Engineer: The target is an EspG family protein of the ESAT-6 secretion system, from Actinomadura, and the binder is a nanobody. Both are numbered sequentially, without an antibody numbering scheme.

Target: MGELMGGFDELPRVRRGPLPSLYAALRRRAPQVATVRPDGGGGLLHVSYRGQEGRVVWDDDREQFAWHSGGSGQIGSDVEKAAELIAWALGARTGPATSG

Starting nanobody: EVQLVESGGGLVQPGGSLRLSCAASGRGFSSLSLAWYRQAPGKGRELVAGIRSDGSTYYADSVKGRFTISRDNAKNTLYLQMNSLRPEDTAVYYCAASRSMLEILGPNIGKPGAYWGQGTLVTVSS

Modelled complex:
Amino acid sequence: MGELMGGFDELPRVRRGPLPSLYAALRRRAPQVATVRPDGGGGLLHVSYRGQEGRVVWDDDREQFAWHSGGSGQIGSDVEKAAELIAWALGARTGPATSG
Amino acid sequence: EVQLVESGGGLVQPGGSLRLSCAASGRGFSSLSLAWYRQAPGKGRELVAGIRSDGSTYYADSVKGRFTISRDNAKNTLYLQMNSLRPEDTAVYYCAASRSMLEILGPNIGKPGAYWGQGTLVTVSS
């Protein structure tokens, strides 16, 4: 993880890509959802829970998460809200949002 | 096949309340996942609230605390109680149903595998 400045206390935030951020949010908020990130820049996040499965991509043109199969169902751009919707759609309950 | 008919829309002042109903015909209502969507002029449809067959609910942030989704499986009816209405809630409200919540949340309106009503207009204006 690179630093933009040499100071401390006020280090610049390092921005993650959208799918790694969503992966982290799902692991934190809904650990019961099996979340697998394919390697090799495939650009898919696989999610499953109790026999329900989905694949999530980041739609660069619309700047939001979307369901991969069944067209381009929109999920939204906010990572925490996306994690909540995905988990709920699979039938999983979510924990509190960040910094709980 | 399931047919959905919305009702309860109308003109209301800001701060007012409305209750929308979505009457379903056909079989298997209790096993359906259900949702309310809305479409404001010049915008796409957006999810307002959803309710799974197990009773769990989801709300868009813009309506949390003001709107309540519920279902009555004995009457084959989905409801949306809308309180503290605002001008930005003005839209045509649609109900949607499918055997899977993912089918409702997936592709654009009108895709096979989900059923949609024809909509009911809610206008919030002074």

What is the site like?

Analyst: It includes a target helix bearing Lys81, Leu85, Trp88, Ala89 and Leu90, strands bearing Gln52, Glu53 and Trp67, and a glycine-rich loop from Ser69 to Gly73. All structures and outcomes here are computed predictions, not laboratory measurements.

In the starting binder's CDR2, Arg52, Ser56 and Tyr58 gather around target Trp88. From CDR3, Met101 and Leu105 rest on target Trp88 and Ala89, and Leu102 on target Trp67 and Ala89. Framework Asp61 forms a salt bridge with target Lys81. Each trial is compared with the parent, the best design so far.

Engineer: The first trial is Gly50Phe, in CDR2. What happens?

Analyst: The predicted effect is negative. Gly50 only grazes target Trp88, and with phenylalanine the binder cannot be placed reliably. There may be no room for a ring here.

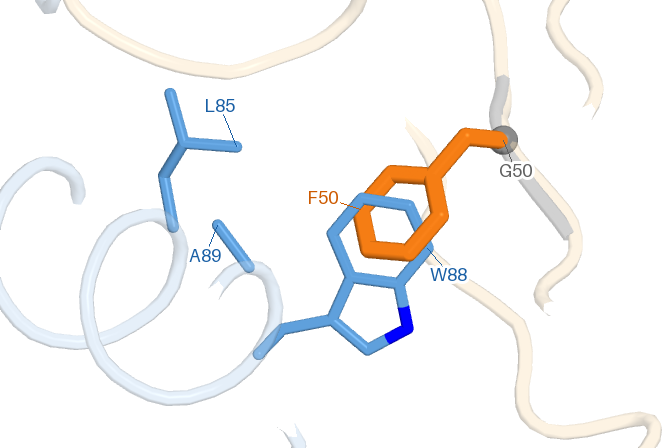
Gly50Phe laid onto the parent's pose near target Leu85, Trp88 and Ala89, with the old side chain gray, the new one orange and target residues blue. In every panel, a dashed line is a polar contact in that particular model; the text follows the consensus of the predictions, so the two can differ.

Engineer: What about Pro107Leu/Asn108Asp, in CDR3?

Analyst: The pair is expected to enhance affinity and becomes the parent. Asn108 has no steady contact, whereas Asp108 lies against target Gly71 and hydrogen bonds to target Ser72, including its backbone. Leu107, like the proline, only brushes that loop. Binder Leu102 also gains contact with target Glu53, and binder Leu105 with target Trp67. Neither replacement can be credited alone.

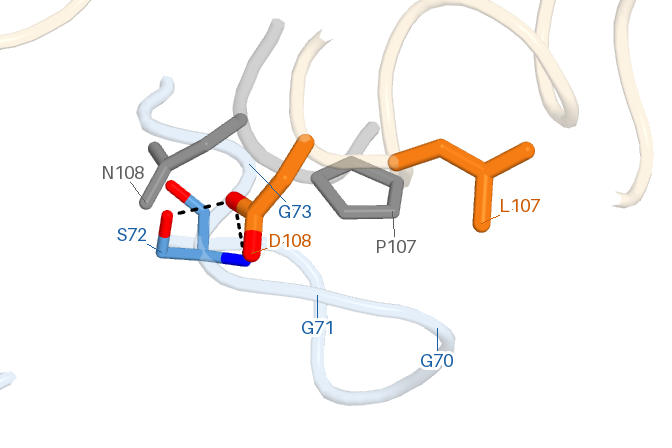
Pro107Leu/Asn108Asp beside target Gly70, Gly71, Ser72 and Gly73.

Engineer: And Ile51Leu/Leu102Trp, in CDR2 and CDR3?

Analyst: That variant underperforms in silico. Position 51 hardly meets target Trp88 either way. Trp102 keeps the leucine's partners, adds target Val47 and Gly54, and hydrogen bonds to the target's Glu53 backbone. However, binder Asp108 loses its contacts with target Gly71 and the Ser72 backbone. The bulky ring may displace CDR3, though its effect is not isolated.

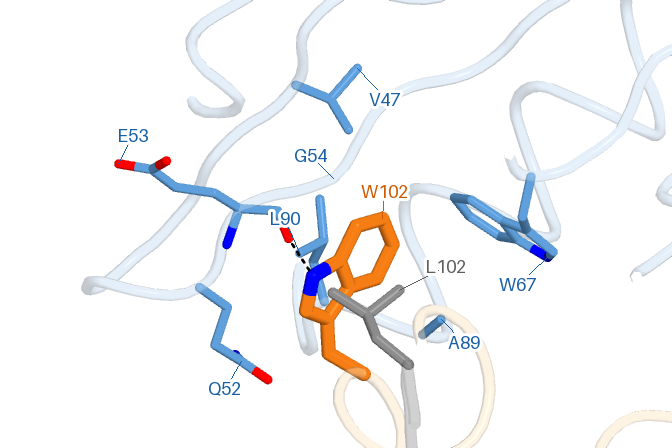
Leu102Trp among target Val47, Gln52, Glu53, Gly54, Trp67, Ala89 and Leu90.

Engineer: How does Leu105Gly, in CDR3, fare?

Analyst: Predicted binding is sharply reduced. Leu105 leans on target Trp67, and the glycine variant has no dependable pose. Losing a hydrophobic contact while loosening the backbone is a plausible cause.

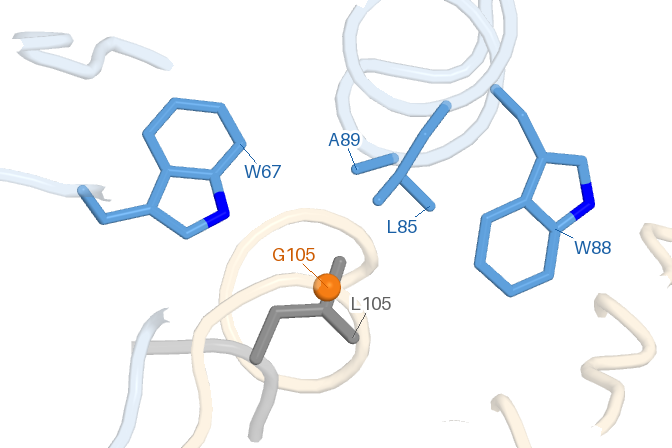
Leu105Gly near target Trp67, Leu85, Trp88 and Ala89.

Engineer: What does Leu102Asp do?

Analyst: It is expected to reduce affinity greatly. Leu102 nestles among target Gln52, Glu53, Trp67, Ala89 and Leu90, while aspartate yields no convincing complex. Burying a negative charge among nonpolar groups, close to a glutamate, is probably costly.

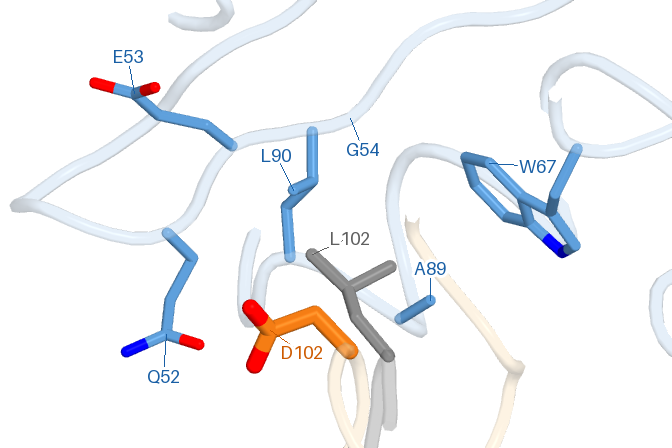
Leu102Asp among target Gln52, Glu53, Trp67, Ala89 and Leu90.

Engineer: Back in CDR2, what about Tyr58Val?

Analyst: The predicted effect is strongly negative. Tyr58 lies against target Leu85 and Trp88, and with valine the binder's placement becomes uncertain. A short, branched side chain probably cannot cover the helix as the ring does.

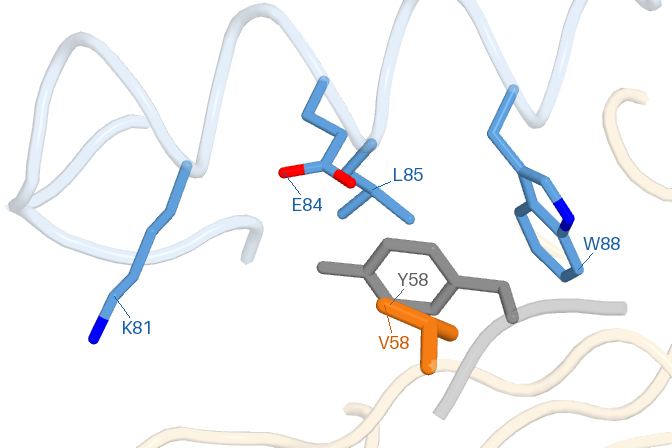
Tyr58Val beside target Lys81, Glu84, Leu85 and Trp88.

Engineer: And Tyr58Leu?

Analyst: It also underperforms by a wide margin in silico. Leucine still reaches target Leu85 and Trp88 and adds Glu84, so the contacts alone don't explain the loss. A flat aromatic face may fit better than an aliphatic chain.

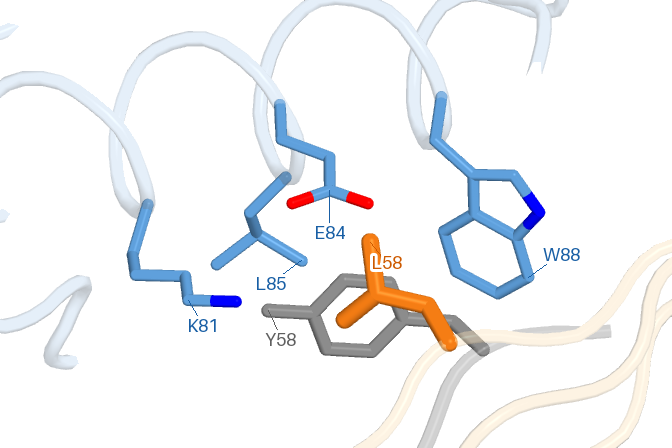
Tyr58Leu beside target Lys81, Glu84, Leu85 and Trp88.

Engineer: What comes of Arg52Met/Leu102Tyr?

Analyst: Together they are predicted to diminish binding severely. In the parent, Arg52 rests on target Trp88 and Gly91, and Leu102 sits between the target's strands and helix. The variant has no reliable pose. Tyrosine may crowd that space, but the methionine could contribute too.

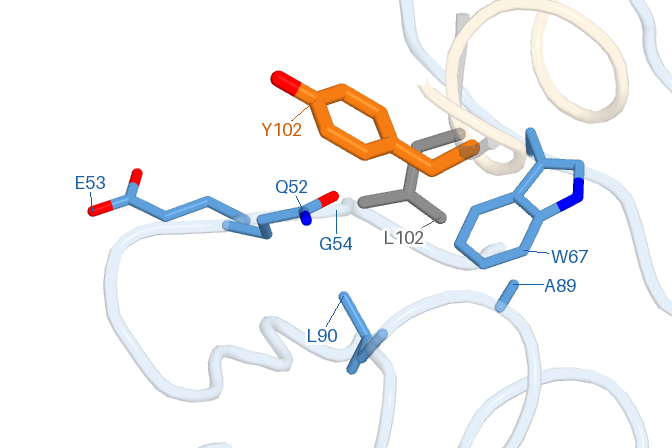
Leu102Tyr among target Gln52, Glu53, Trp67, Ala89 and Leu90.

Engineer: How about Ala114Val, in CDR3?

Analyst: Predicted binding is greatly improved, and this becomes the parent. Neither residue makes steady contact with the target. Elsewhere, binder Gly106 gains backbone-to-backbone hydrogen bonds with target Ser72 and Gly73, and binder Ser56 gains a backbone hydrogen bond to target Trp88. Binder Asp108 gives up its bond to the target's Ser72 backbone. Valine presumably acts indirectly, perhaps by steadying the shape of CDR3.

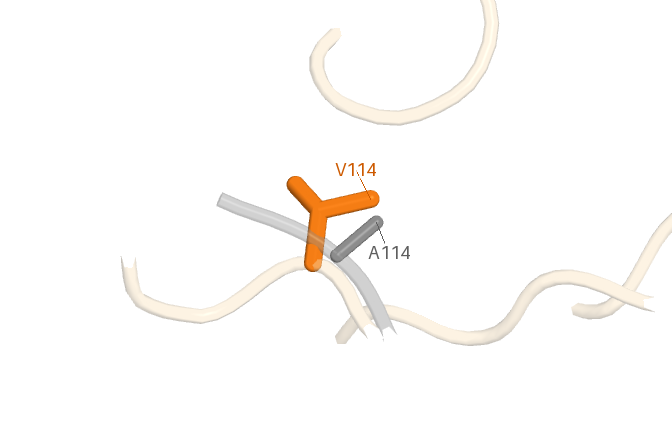
Ala114Val, with no target residue close enough to be drawn.

Engineer: What does Leu105Gly do in this parent?

Analyst: Again the predicted effect is strongly negative. The leucine's contact with target Trp67 goes, and no trustworthy pose emerges. Binder Val114 apparently cannot compensate.

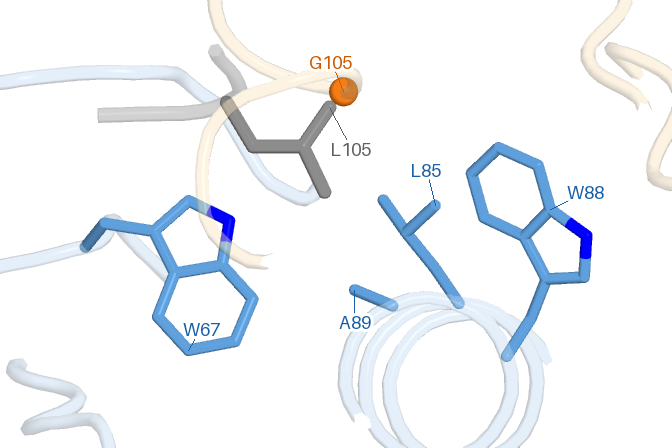
Leu105Gly near target Trp67, Leu85, Trp88 and Ala89.

Engineer: And Asp108Gln?

Analyst: Predicted binding is essentially unchanged, so the parent stays. Glutamine keeps the aspartate's contact with target Gly70 and adds Gly71, while binder Leu107 gains a backbone hydrogen bond with target Ser72. The negative charge seems dispensable.

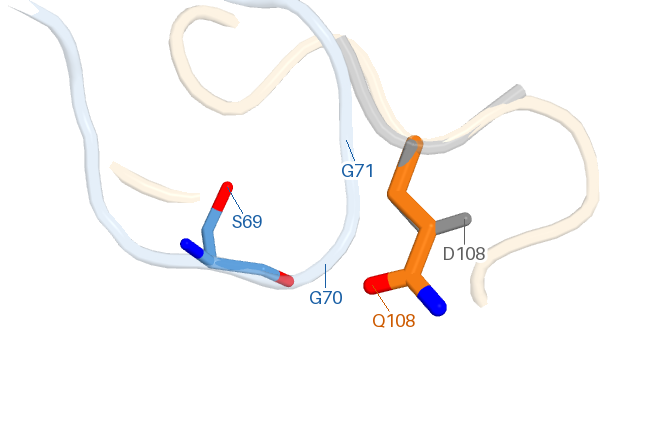
Asp108Gln beside target Ser69, Gly70 and Gly71.

Engineer: What about Tyr58Ile/Gly106Thr, spanning CDR2 and CDR3?

Analyst: This pair is expected to reduce affinity. Ile58 still meets target Leu85 and Trp88. Thr106 keeps the backbone bonds to target Ser72 and Gly73 and touches Trp67, but loses the glycine's bond to target Ser69. Binder Leu102 loses target Gln52 and Glu53, and binder Lys64 comes near the like-charged target Lys81. New contacts from binder Ser100 to target Gln52 and binder Leu105 to target Leu85 evidently fall short of compensating. Either replacement could be responsible.

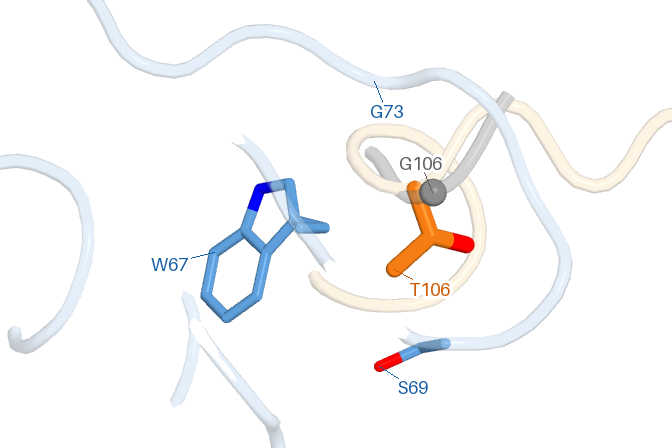
Gly106Thr near target Trp67, Ser69 and Gly73.

Engineer: How does Thr57Ile, in CDR2, compare?

Analyst: It is about level with the parent in silico and is not kept. Both side chains only skim target Trp88, which may be why the change in polarity matters little.

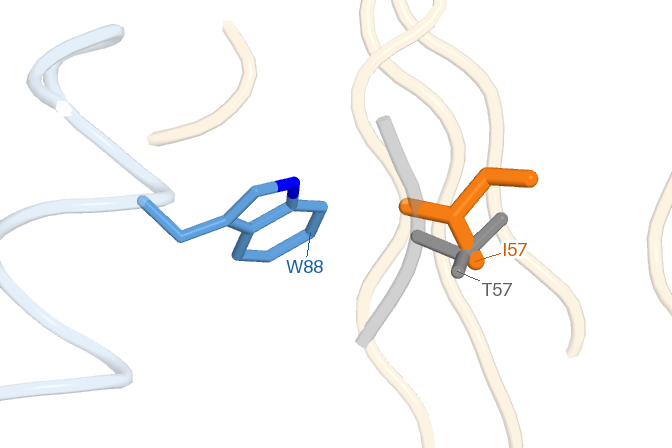
Thr57Ile near target Trp88.

Engineer: And Ser56Lys/Leu107Thr?

Analyst: Predicted binding is reduced. Lys56 keeps the backbone bond to target Trp88, but lacks the serine's side-chain bond and puts positive charge near target Arg93. Thr107 loses the leucine's contact with target Gly73. Binder Gly106 also loses its bonds to target Ser72 and Gly73, while binder Asp108 trades target Gly70 for a bond to Ser72. Charge repulsion, a looser hold on the loop, or both could explain it.

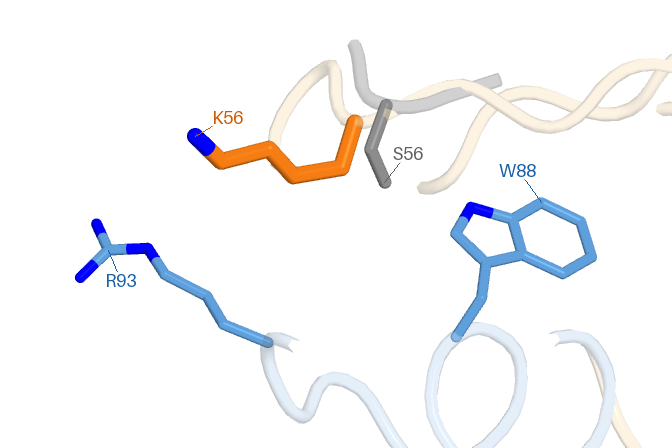
Ser56Lys near target Trp88 and Arg93.

Engineer: What happens with Leu107Tyr?

Analyst: It is predicted to diminish binding. Leucine sits against target Gly73, whereas tyrosine only brushes target Ser72 and Gly73, and binder Asp108 loses target Gly70. The larger ring may lie less snugly along the loop.

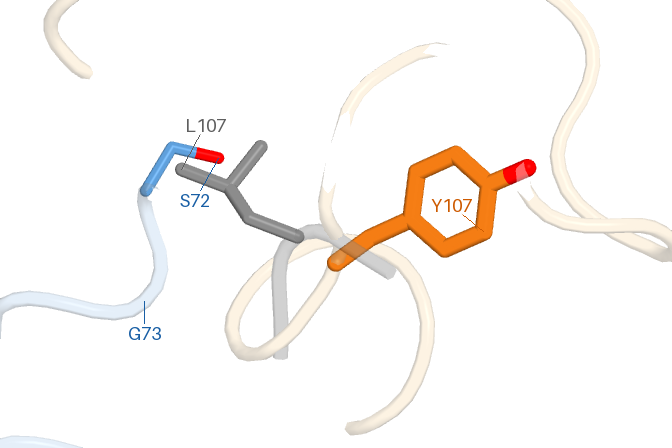
Leu107Tyr beside target Ser72 and Gly73.

Engineer: And Asp108Glu?

Analyst: The predicted effect is roughly neutral, and the parent stays. Both acids rest on target Gly70, so the extra length seems tolerated.

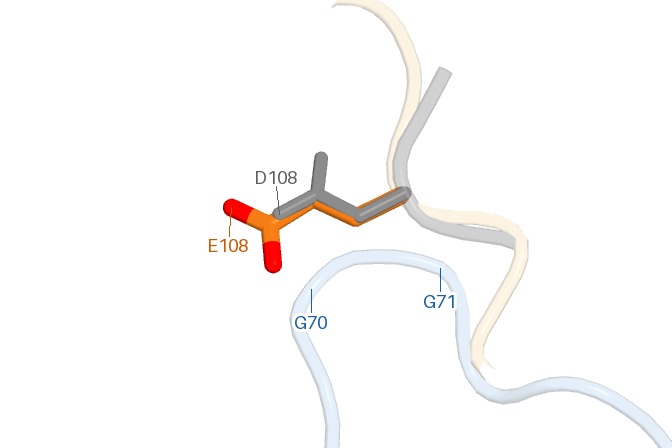
Asp108Glu beside target Gly70 and Gly71.

Engineer: What about Ser56Ala?

Analyst: Expected affinity is about the same, so serine remains. Alanine loses the side-chain hydrogen bond to target Trp88 but keeps the backbone one, suggesting that the hydroxyl adds little.

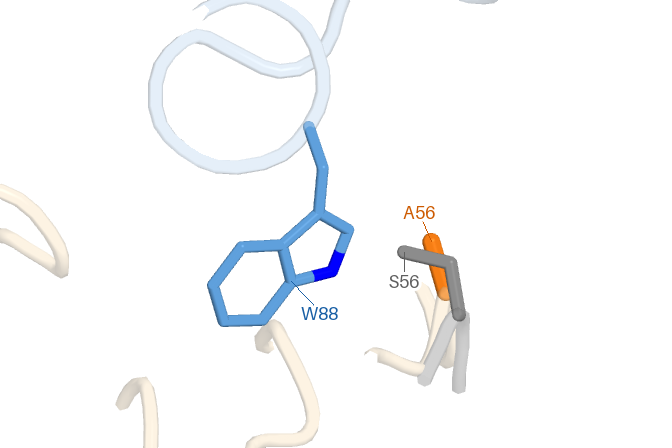
Ser56Ala beside target Trp88.

Engineer: How does Leu102Ile fare?

Analyst: It outperforms the parent in silico and is carried forward. Isoleucine keeps target Trp67, Ala89 and Leu90 but leaves Gln52 and Glu53, and binder Ser100 now hydrogen bonds to target Gln52. Branching nearer the backbone may suit the nonpolar patch while leaving the glutamine free for a polar partner.

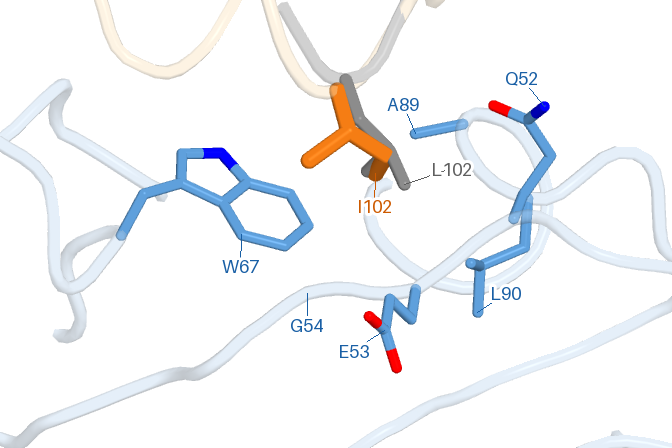
Leu102Ile among target Gln52, Glu53, Trp67, Ala89 and Leu90.

Engineer: And Arg52Ile, in CDR2?

Analyst: Predicted binding is about unchanged, so the parent stays. Isoleucine still covers target Trp88, but lacks the arginine's contact with target Gly91 and its bond to the Ala89 backbone. Binder Ser56 loses its side-chain bond to target Trp88, and binder Leu107 its contact with target Gly71. Covering the tryptophan may be what counts here.

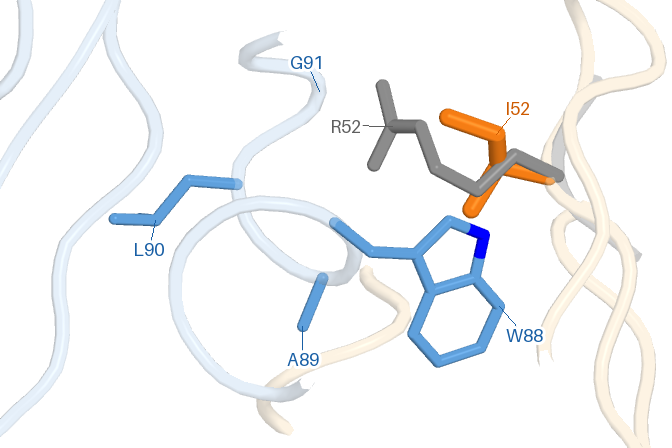
Arg52Ile near target Trp88, Ala89, Leu90 and Gly91.

Engineer: Which design is best overall?

Analyst: The one carrying Leu102Ile/Pro107Leu/Asn108Asp/Ala114Val. It far outperforms the start in silico, and its interface is predicted with confidence.

Its sequence: EVQLVESGGGLVQPGGSLRLSCAASGRGFSSLSLAWYRQAPGKGRELVAGIRSDGSTYYADSVKGRFTISRDNAKNTLYLQMNSLRPEDTAVYYCAASRSMIEILGLDIGKPGVYWGQGTLVTVSS

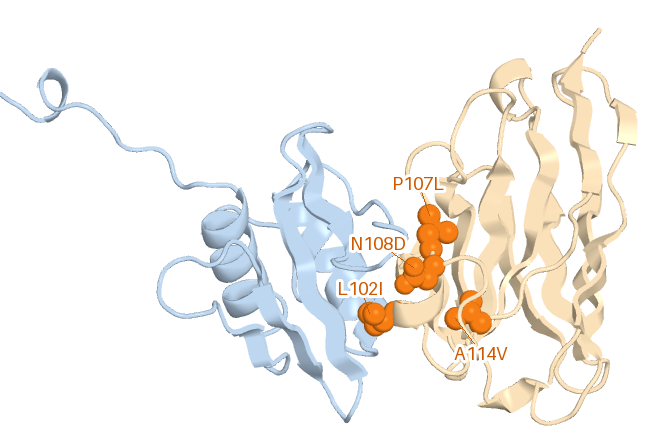
The whole final complex, with the target pale blue, the binder pale orange and side chains that differ from the start as orange spheres.

Engineer: So what does this target want from a binder?

Analyst: The predictions favor well-fitted hydrophobic cover for target Trp67 and Trp88. On the binder, that means tyrosine at 58 against the helix, leucine at 105, and a medium aliphatic side chain at 102, with isoleucine ahead of leucine. They also favor backbone pairing between binder Gly106 and the target's glycine-rich loop, with leucine at 107 and apparently indirect support from valine at 114.

Other binder positions are more forgiving: 52 accepts isoleucine, 56 alanine, 57 isoleucine, and 108 glutamine or glutamate. The predictions argue against phenylalanine at 50, aliphatic residues at 58, aspartate at 102, glycine at 105 and tyrosine at 107. Aromatics at 102, lysine at 56 and threonine at 106 or 107 also look unfavorable, though that evidence comes only from paired replacements.